# Changing a nanobody against a 2Fe-2S protein

The target is a 2Fe-2S iron-sulfur cluster binding domain-containing protein from Pseudomonadota, possibly just one domain of it. Its site combines helices and loops, offering aromatic, greasy and acidic side chains.

Target sequence: MPTVVYVQPDGTREEIQVPVGYSVMEGATMNGIAGIEAECGGACSCATCHAYIDPAWADRLPEMEDIEDAMLDSANERRETSRLTCQISVTEELDGLTVTVVPPY

Starting nanobody: QVQLQESGGGLVQPGGSLRLSCAASGSISGIDAMGWYRQVPGKERELVATIIDGVPPMFADSARGRFTISRGNAKNTVYLQMNNLKPEDTAVYYCWSRKAGRYLLYTWGQGTQVTVSS

Predicted structure:
Amino acid sequence: MPTVVYVQPDGTREEIQVPVGYSVMEGATMNGIAGIEAECGGACSCATCHAYIDPAWADRLPEMEDIEDAMLDSANERRETSRLTCQISVTEELDGLTVTVVPPY
Amino acid sequence: QVQLQESGGGLVQPGGSLRLSCAASGSISGIDAMGWYRQVPGKERELVATIIDGVPPMFADSARGRFTISRGNAKNTVYLQMNNLKPEDTAVYYCWSRKAGRYLLYTWGQGTQVTVSS
């Protein structure tokens, strides 16, 4: 079962096993990870699941779709490594995926 | 658009049971997952139970052993059986669905109130 590492802004690391097929956001909200929220109604209509992807993992993720890119423009403190975690499905190749939580506004 | 309609909420004594139902209608082709979030006022939504096609159901620790989740034969309905209910389970329960495609599309229901009180 893949492990996703959620890093809080204070540096605290939370390692959560997330089954293949679940999104990184679903893993976070099931396990009480503060700062990743599921407030969106519909296709990436908010940025409450925003996180920074550890650079070691960025090349292993699927390309960002245009709707995700557009929603990230409204996100708090967007960076080159920003993704919406609701759009990242966990796979066996992503075992150890590390993301840093970005608090919503 | 997918529309979700919850039912089965209500007032129940501690230790009691409720069964929540959620029916999806509209453009339901491509739904690969359904489940339940709950929200206590002033707190973030908690993912309580999820069922994805071909994957075992997943439950929050607070629900494990007390709740079960299933889908109807047509895969457009999800049920949450909640047993041994506690006052802590009091919340608005939202059905949600996910379509898989080029991107993941999430849809929420209107919510149904569950109140556990003596």

Numbering runs sequentially along each chain, with no antibody scheme. All structures here are computed, and every binding outcome is a prediction drawn from them rather than a measurement.

Initially, the binder's framework lies against target T29, M30 and A38, its CDR2 loop surrounds target Y22, and its CDR3 loop reaches target E26, I67 and Q87. Each trial changes the parent, the best binder so far.

## Trial 1: R98L and Y103W

Problem: Would R98L with Y103W bind any differently from the parent?

Solution: Yes, far more weakly, the prediction says. In CDR3, R98 forms a salt bridge with target E26 and a hydrogen bond to the target's G21 backbone, while Y103 rests on target I67. Leucine can make neither polar link, a plausible cause, though the bulkier tryptophan may contribute. The variant has no reliable pose, and the parent stays.

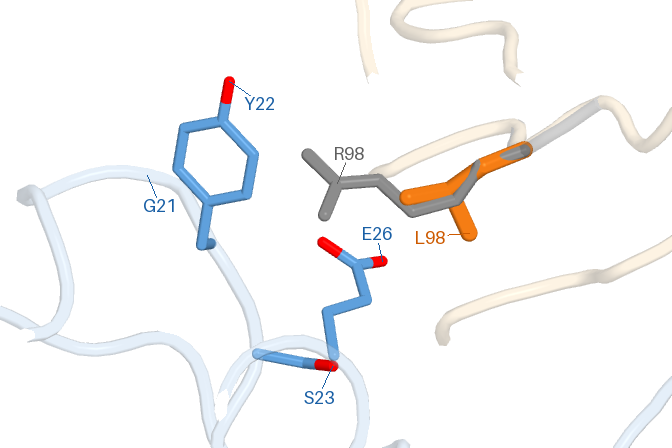
R98L overlaid on the parent's pose near target G21, Y22 and E26, with the old side chain gray, the new one orange and target residues blue. Here and below, any dashes link polar atoms that lie close in one sampled model; the description keeps to bonds found in a majority of the models.

## Trial 2: I52L and Y103F

Problem: I need a binder at least as good as the parent. Does I52L with Y103F clear that bar?

Solution: Yes, it is predicted to surpass it. In CDR2, L52 keeps isoleucine's contact with target Y22 and adds G21. F103, lacking tyrosine's hydroxyl, touches target C44 as well as I67. Better packing seems to outweigh the backbone hydrogen bonds that binder P56 and M58 lose to target Y22. Both changes carry forward.

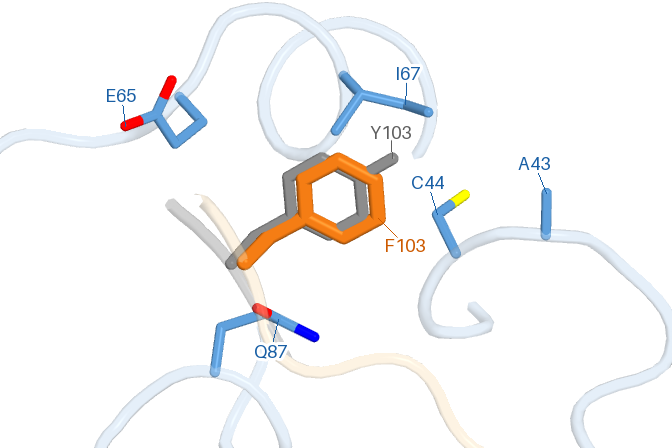
Y103F beside target C44, E65 and I67.

## Trial 3: T50A, I51T and L104S

Problem: Is binding diminished by T50A, I51T and L104S?

Solution: No, predicted binding is enhanced. In CDR2, A50 still lies against target Y22 and gains a backbone hydrogen bond to it, while position 51 only grazes it, before and after. In CDR3, S104 keeps leucine's backbone hydrogen bond to target Q87, and F103 now reaches target M71. Smaller side chains may let the loops settle closer. All three changes carry forward, sharing the credit.

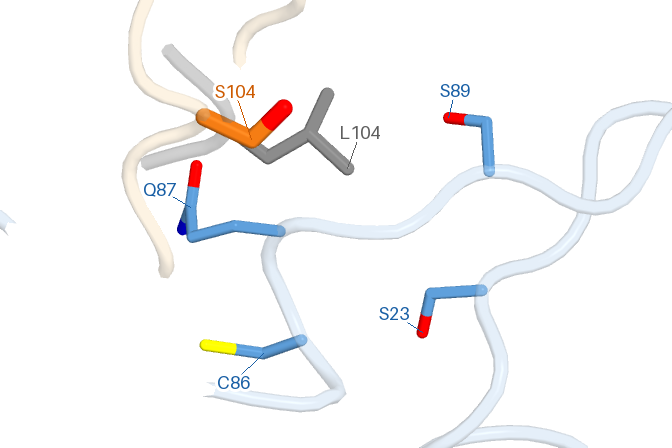
L104S beside target C86, Q87 and S89.

## Trial 4: P57I, F59I and Y106F

Problem: Gain, loss or no change from P57I, F59I and Y106F?

Solution: A large predicted loss. CDR2's P57 and F59 merely brush the target. CDR3's Y106 packs against target M25, E26 and C86 and hydrogen-bonds to S23, E26 and the C86 backbone. Phenylalanine lacks the hydroxyl for such bonds, but reshaping CDR2 could matter as much. No dependable pose emerges, and the parent stands.

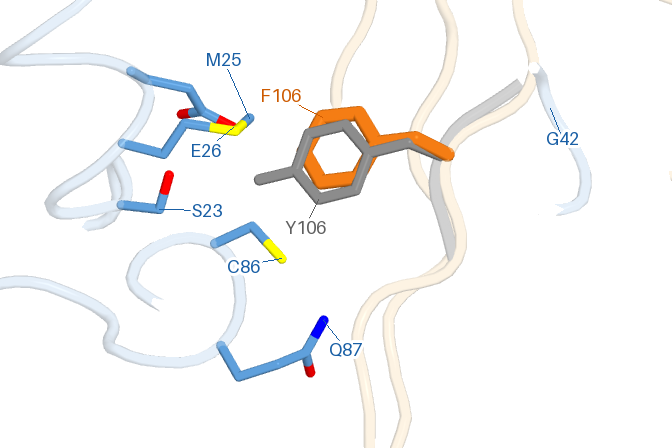
Y106F overlaid on the parent's pose near target S23, M25, E26 and C86.

## Trial 5: R98L, S104Y and Y106K

Problem: If the parent acquires R98L, S104Y and Y106K, which way does binding move?

Solution: Far downward, the model suggests. R98's salt bridge partner, target E26, now faces leucine, a large ring replaces serine beside target Q87, and a flexible lysine replaces the ring against target M25. Any of these could hurt, and no trustworthy pose is available to separate them. None is kept.

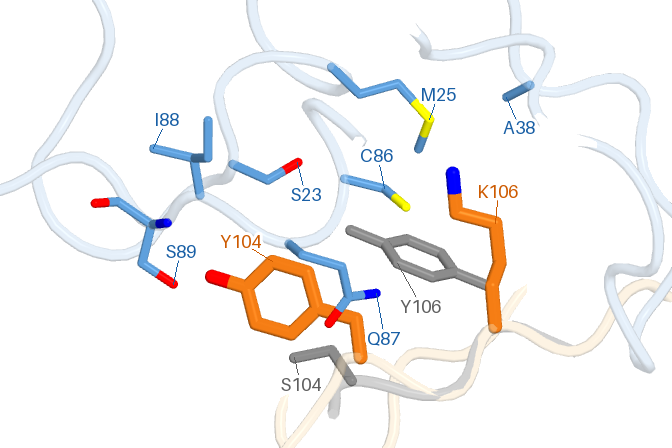
Y106K and S104Y overlaid on the parent's pose near target S23, M25, C86 and Q87.

## Trial 6: L52I and F103Y

Problem: If you don't mind my asking, do L52I and F103Y loosen the binder's hold?

Solution: Yes, the predicted hold is reduced. I52 touches target G21 and Y22 just as leucine does. In the parent's current model, however, F103 packs against target I67, E68, M71 and Q87, and tyrosine retains only I67. Its hydroxyl may be awkward to bury on this partly greasy patch. The parent remains.

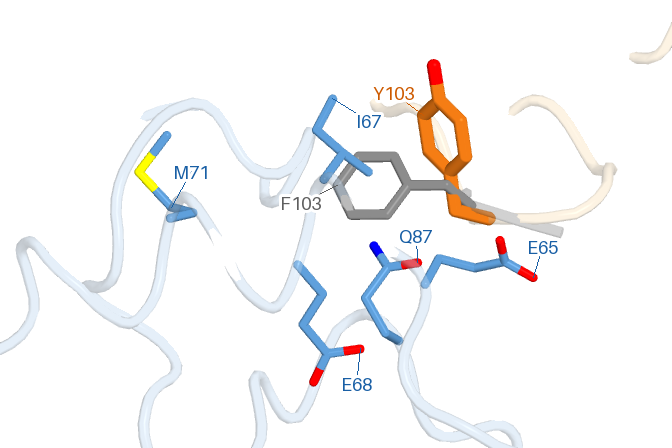
F103Y beside target I67, E68, M71 and Q87.

## Trial 7: T51I and F103Y

Problem: Would T51I with F103Y bind any differently from the parent?

Solution: Yes, it is expected to bind more weakly. Position 51 only skims target Y22 either way. Y103 again keeps just target I67, and binder Y106 loses its hydrogen bond to the target's C86 backbone. The same retreat with a different companion change points toward F103Y as the cause. Both changes are dropped.

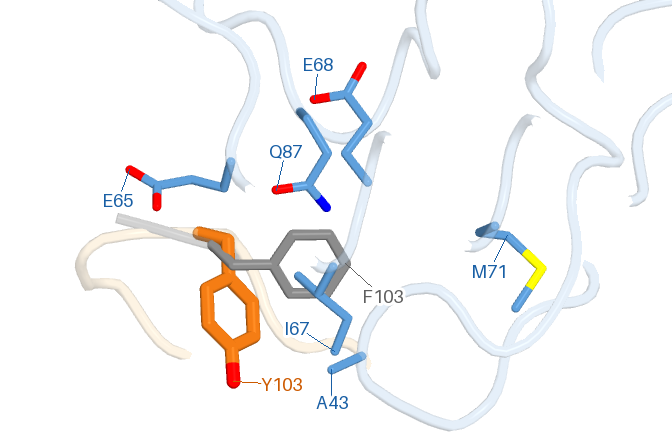
F103Y with target A43, I67, E68, M71 and Q87.

## Trial 8: F59Y, R98Y and F103T

Problem: Does a variant with F59Y, R98Y and F103T at least match the parent?

Solution: No, it falls far short in the prediction. F59 has little contact with the target, but tyrosine at 98 offers target E26 no positive charge, and threonine at 103 is probably too small to span target I67 and M71. Without a credible pose, these explanations remain inferences. The parent stays.

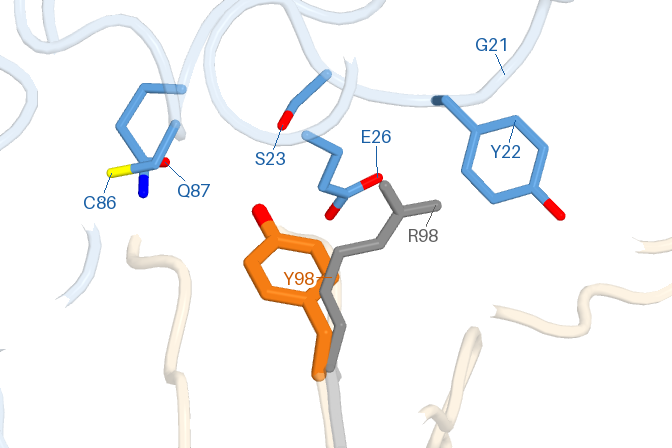
R98Y overlaid on the parent's pose near target G21, S23 and E26.

## Trial 9: L105Y and Y106H

Problem: Is binding diminished by L105Y and Y106H?

Solution: No, modelled binding improves. In CDR3, L105 has no consistent contact in the parent, whereas Y105 lies against target I67. H106 gives up tyrosine's hydrogen bonds and only grazes target M25, E26, C40 and C86, while binder R98 gains packing against E26. Those hydrogen bonds are evidently dispensable here, perhaps because the smaller ring lets neighbors fit better. Both changes carry forward.

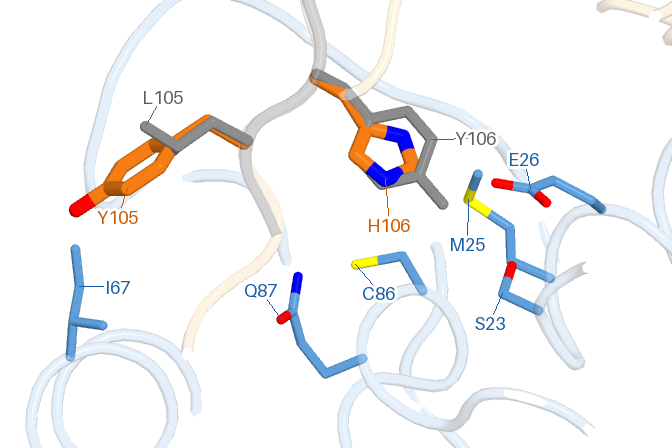
Y106H and L105Y near target M25, E26, I67 and C86.

## Trial 10: F103Y and H106Y

Problem: Gain, loss or no change from F103Y and H106Y?

Solution: A predicted loss. Y106 restores hydrogen bonds to target S23 and E26, but Y103 trades target E68, M71 and Q87 for A43. Binder Y105 shifts from target I67 to G42, and binder R98 and R102 lose packing against target E26 and E65, respectively. The added hydrogen bonds apparently cannot repay the lost packing, and the parent stands.

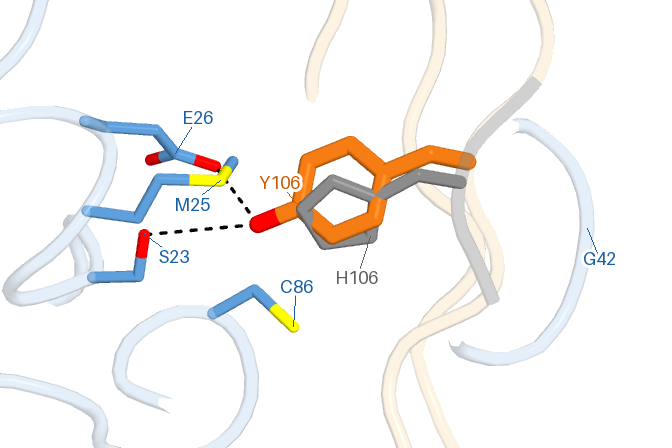
H106Y beside target S23, M25, E26 and C86.

## Trial 11: I28T and P57V

Problem: If the parent acquires I28T and P57V, which way does binding move?

Solution: Sharply downward, by prediction. Neither I28 in CDR1 nor P57 in CDR2 touches the target consistently, so contacts do not explain why the variant lacks a reliable pose. Proline restricts the backbone and may hold CDR2 in shape, though neither trial replacing it does so alone. Both changes are discarded.

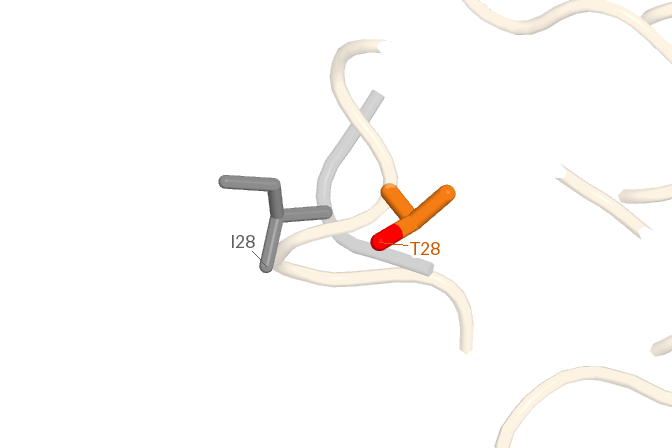
I28T, with no target residue close enough to draw.

## Trial 12: L52Y and T107L

Problem: May I ask whether L52Y and T107L loosen the binder's hold?

Solution: Yes, the computed hold is greatly reduced. Y52 still touches target G21 and Y22 but loses the backbone hydrogen bond to Y22 that L52 makes in this parent. In CDR3, position 107 goes from no regular contact to brushing target G42, and binder W108 loses target E39. A ring may be too bulky at 52. The parent remains.

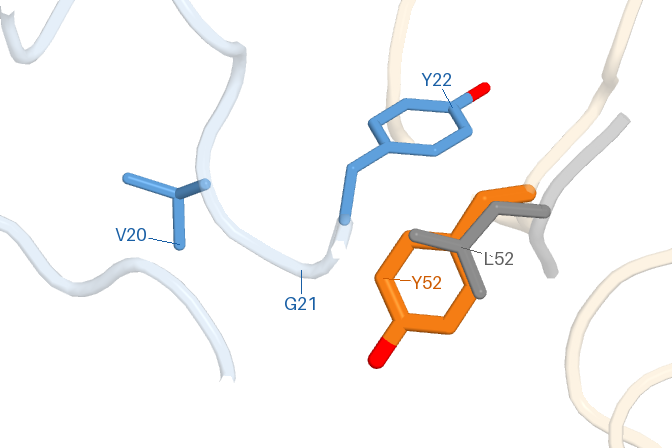
L52Y beside target V20, G21 and Y22.

## Trial 13: Y105W and H106I

Problem: Would Y105W with H106I bind any differently from the parent?

Solution: Yes, predicted binding is weaker. W105 adds target A43, C44 and M71 to tyrosine's I67 contact, while I106, like histidine, hardly touches the target. Binder W108 gains a hydrogen bond to the target's C40 backbone but loses E39, and binder R98 loses packing against target E26. Broader contact at one position may unsettle others. Neither change is kept.

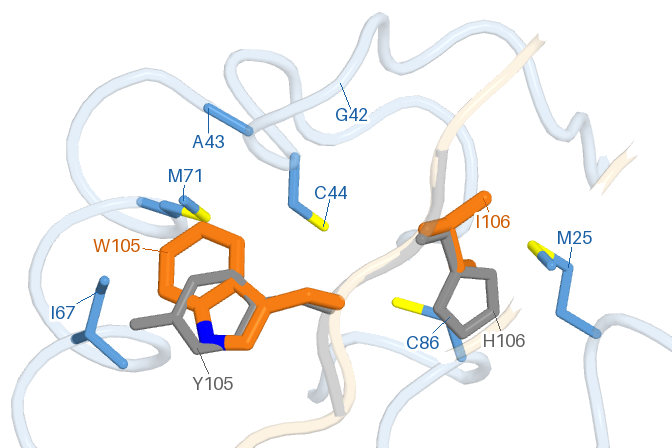
H106I and Y105W near target M25, A43, C44, I67 and M71.

## Trial 14: L52F and S104L

Problem: I need to equal or beat the parent. Does L52F with S104L manage that?

Solution: No, it is predicted to fall far short. F52 preserves leucine's contacts, and L104 keeps the backbone hydrogen bond to target Q87 while adding packing there. Elsewhere, F103 gains target C44, but binder R98, Y105 and W108 lose packing against target E26, I67 and E39, respectively. The extra bulk may shift the binder, though contacts only partly explain so large a drop. The parent stays.

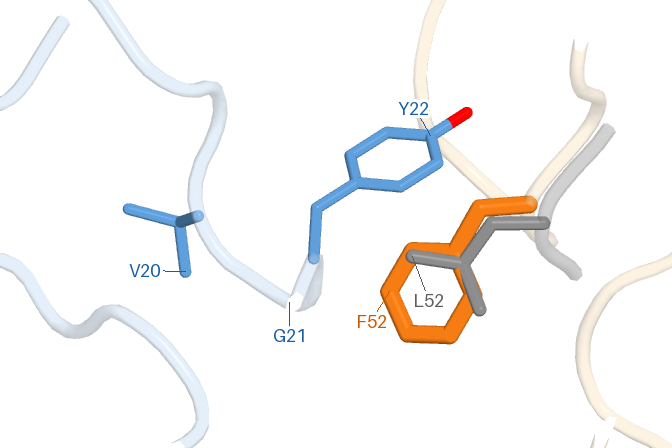
L52F beside target V20, G21 and Y22.

## Trial 15: R98Y, F103Y and T107I

Problem: Is binding diminished by R98Y, F103Y and T107I?

Solution: Yes, predicted binding is greatly diminished. T107 has no lasting target contact, but the variant removes the charge facing target E26 and returns a hydroxyl to the ring against target I67 and M71. Both are plausible liabilities, with no convincing pose to confirm them. All three changes are dropped.

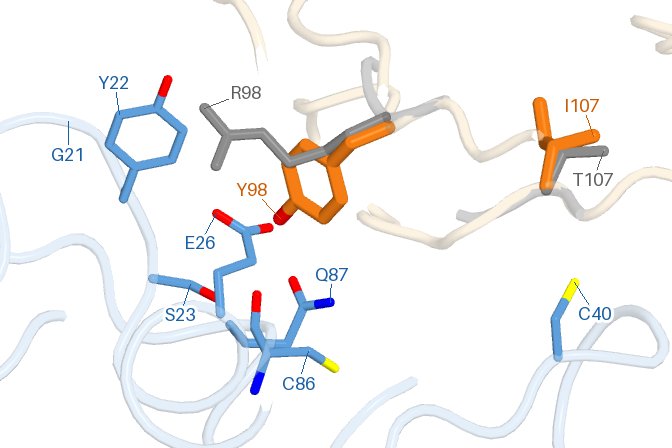
R98Y and T107I overlaid on the parent's pose near target G21, E26 and C40.

## Trial 16: L52V, W96Q and R98H

Problem: Gain, loss or no change from L52V, W96Q and R98H?

Solution: A large loss is predicted. Valine shortens the side chain against target Y22, glutamine removes a CDR3 ring resting on target E26, and histidine is shorter than arginine and usually uncharged. Support for E26 probably suffers, but no reliable pose is found. The parent stands.

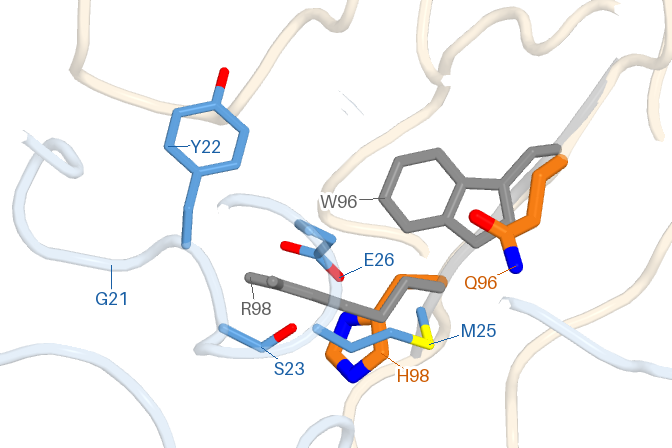
R98H and W96Q overlaid on the parent's pose near target G21, M25 and E26.

## What this target wants

The best design comes from trial 9 and carries T50A, I51T, I52L, Y103F, L104S, L105Y and Y106H. It is predicted to bind far better than the start, with moderate confidence in the modelled interface.

Final nanobody: QVQLQESGGGLVQPGGSLRLSCAASGSISGIDAMGWYRQVPGKERELVAATLDGVPPMFADSARGRFTISRGNAKNTVYLQMNNLKPEDTAVYYCWSRKAGRFSYHTWGQGTQVTVSS

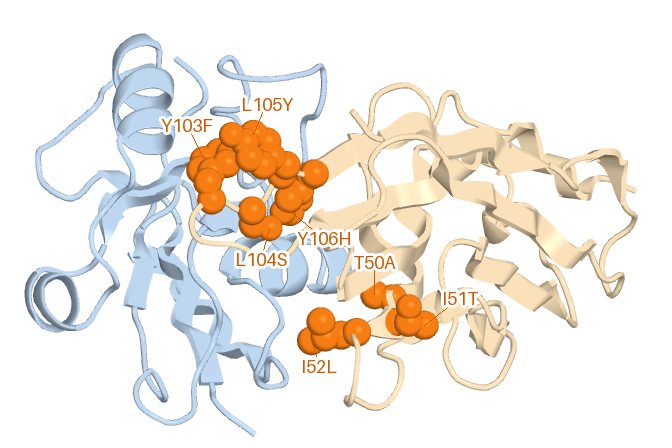
The final complex, with the target pale blue, the binder pale orange and side chains that differ from the start as orange spheres.

The predictions favor arginine at binder position 98, pairing with target E26 and bonding to the G21 backbone. Every variant replacing it fares far worse, although each carries other changes. Around target Y22, they favor a small A50 and a nonaromatic L52, alongside M58. Framework Y37, L47 and W108, never varied, cover target T29, M30 and A38.

On the target's I67 and M71 patch, the predictions favor phenylalanine at binder 103, with tyrosine at 105 also reaching I67. Serine suffices at 104, where the backbone bonds to target Q87, and a lightly touching histidine suits 106 when paired with Y105.

The predictions argue against losing the charge at 98, adding a hydroxyl to the ring at 103, placing aromatic rings at 52 or bulk at 104 and, more tentatively, replacing P57. Since changes always arrive in groups, each preference is an inference.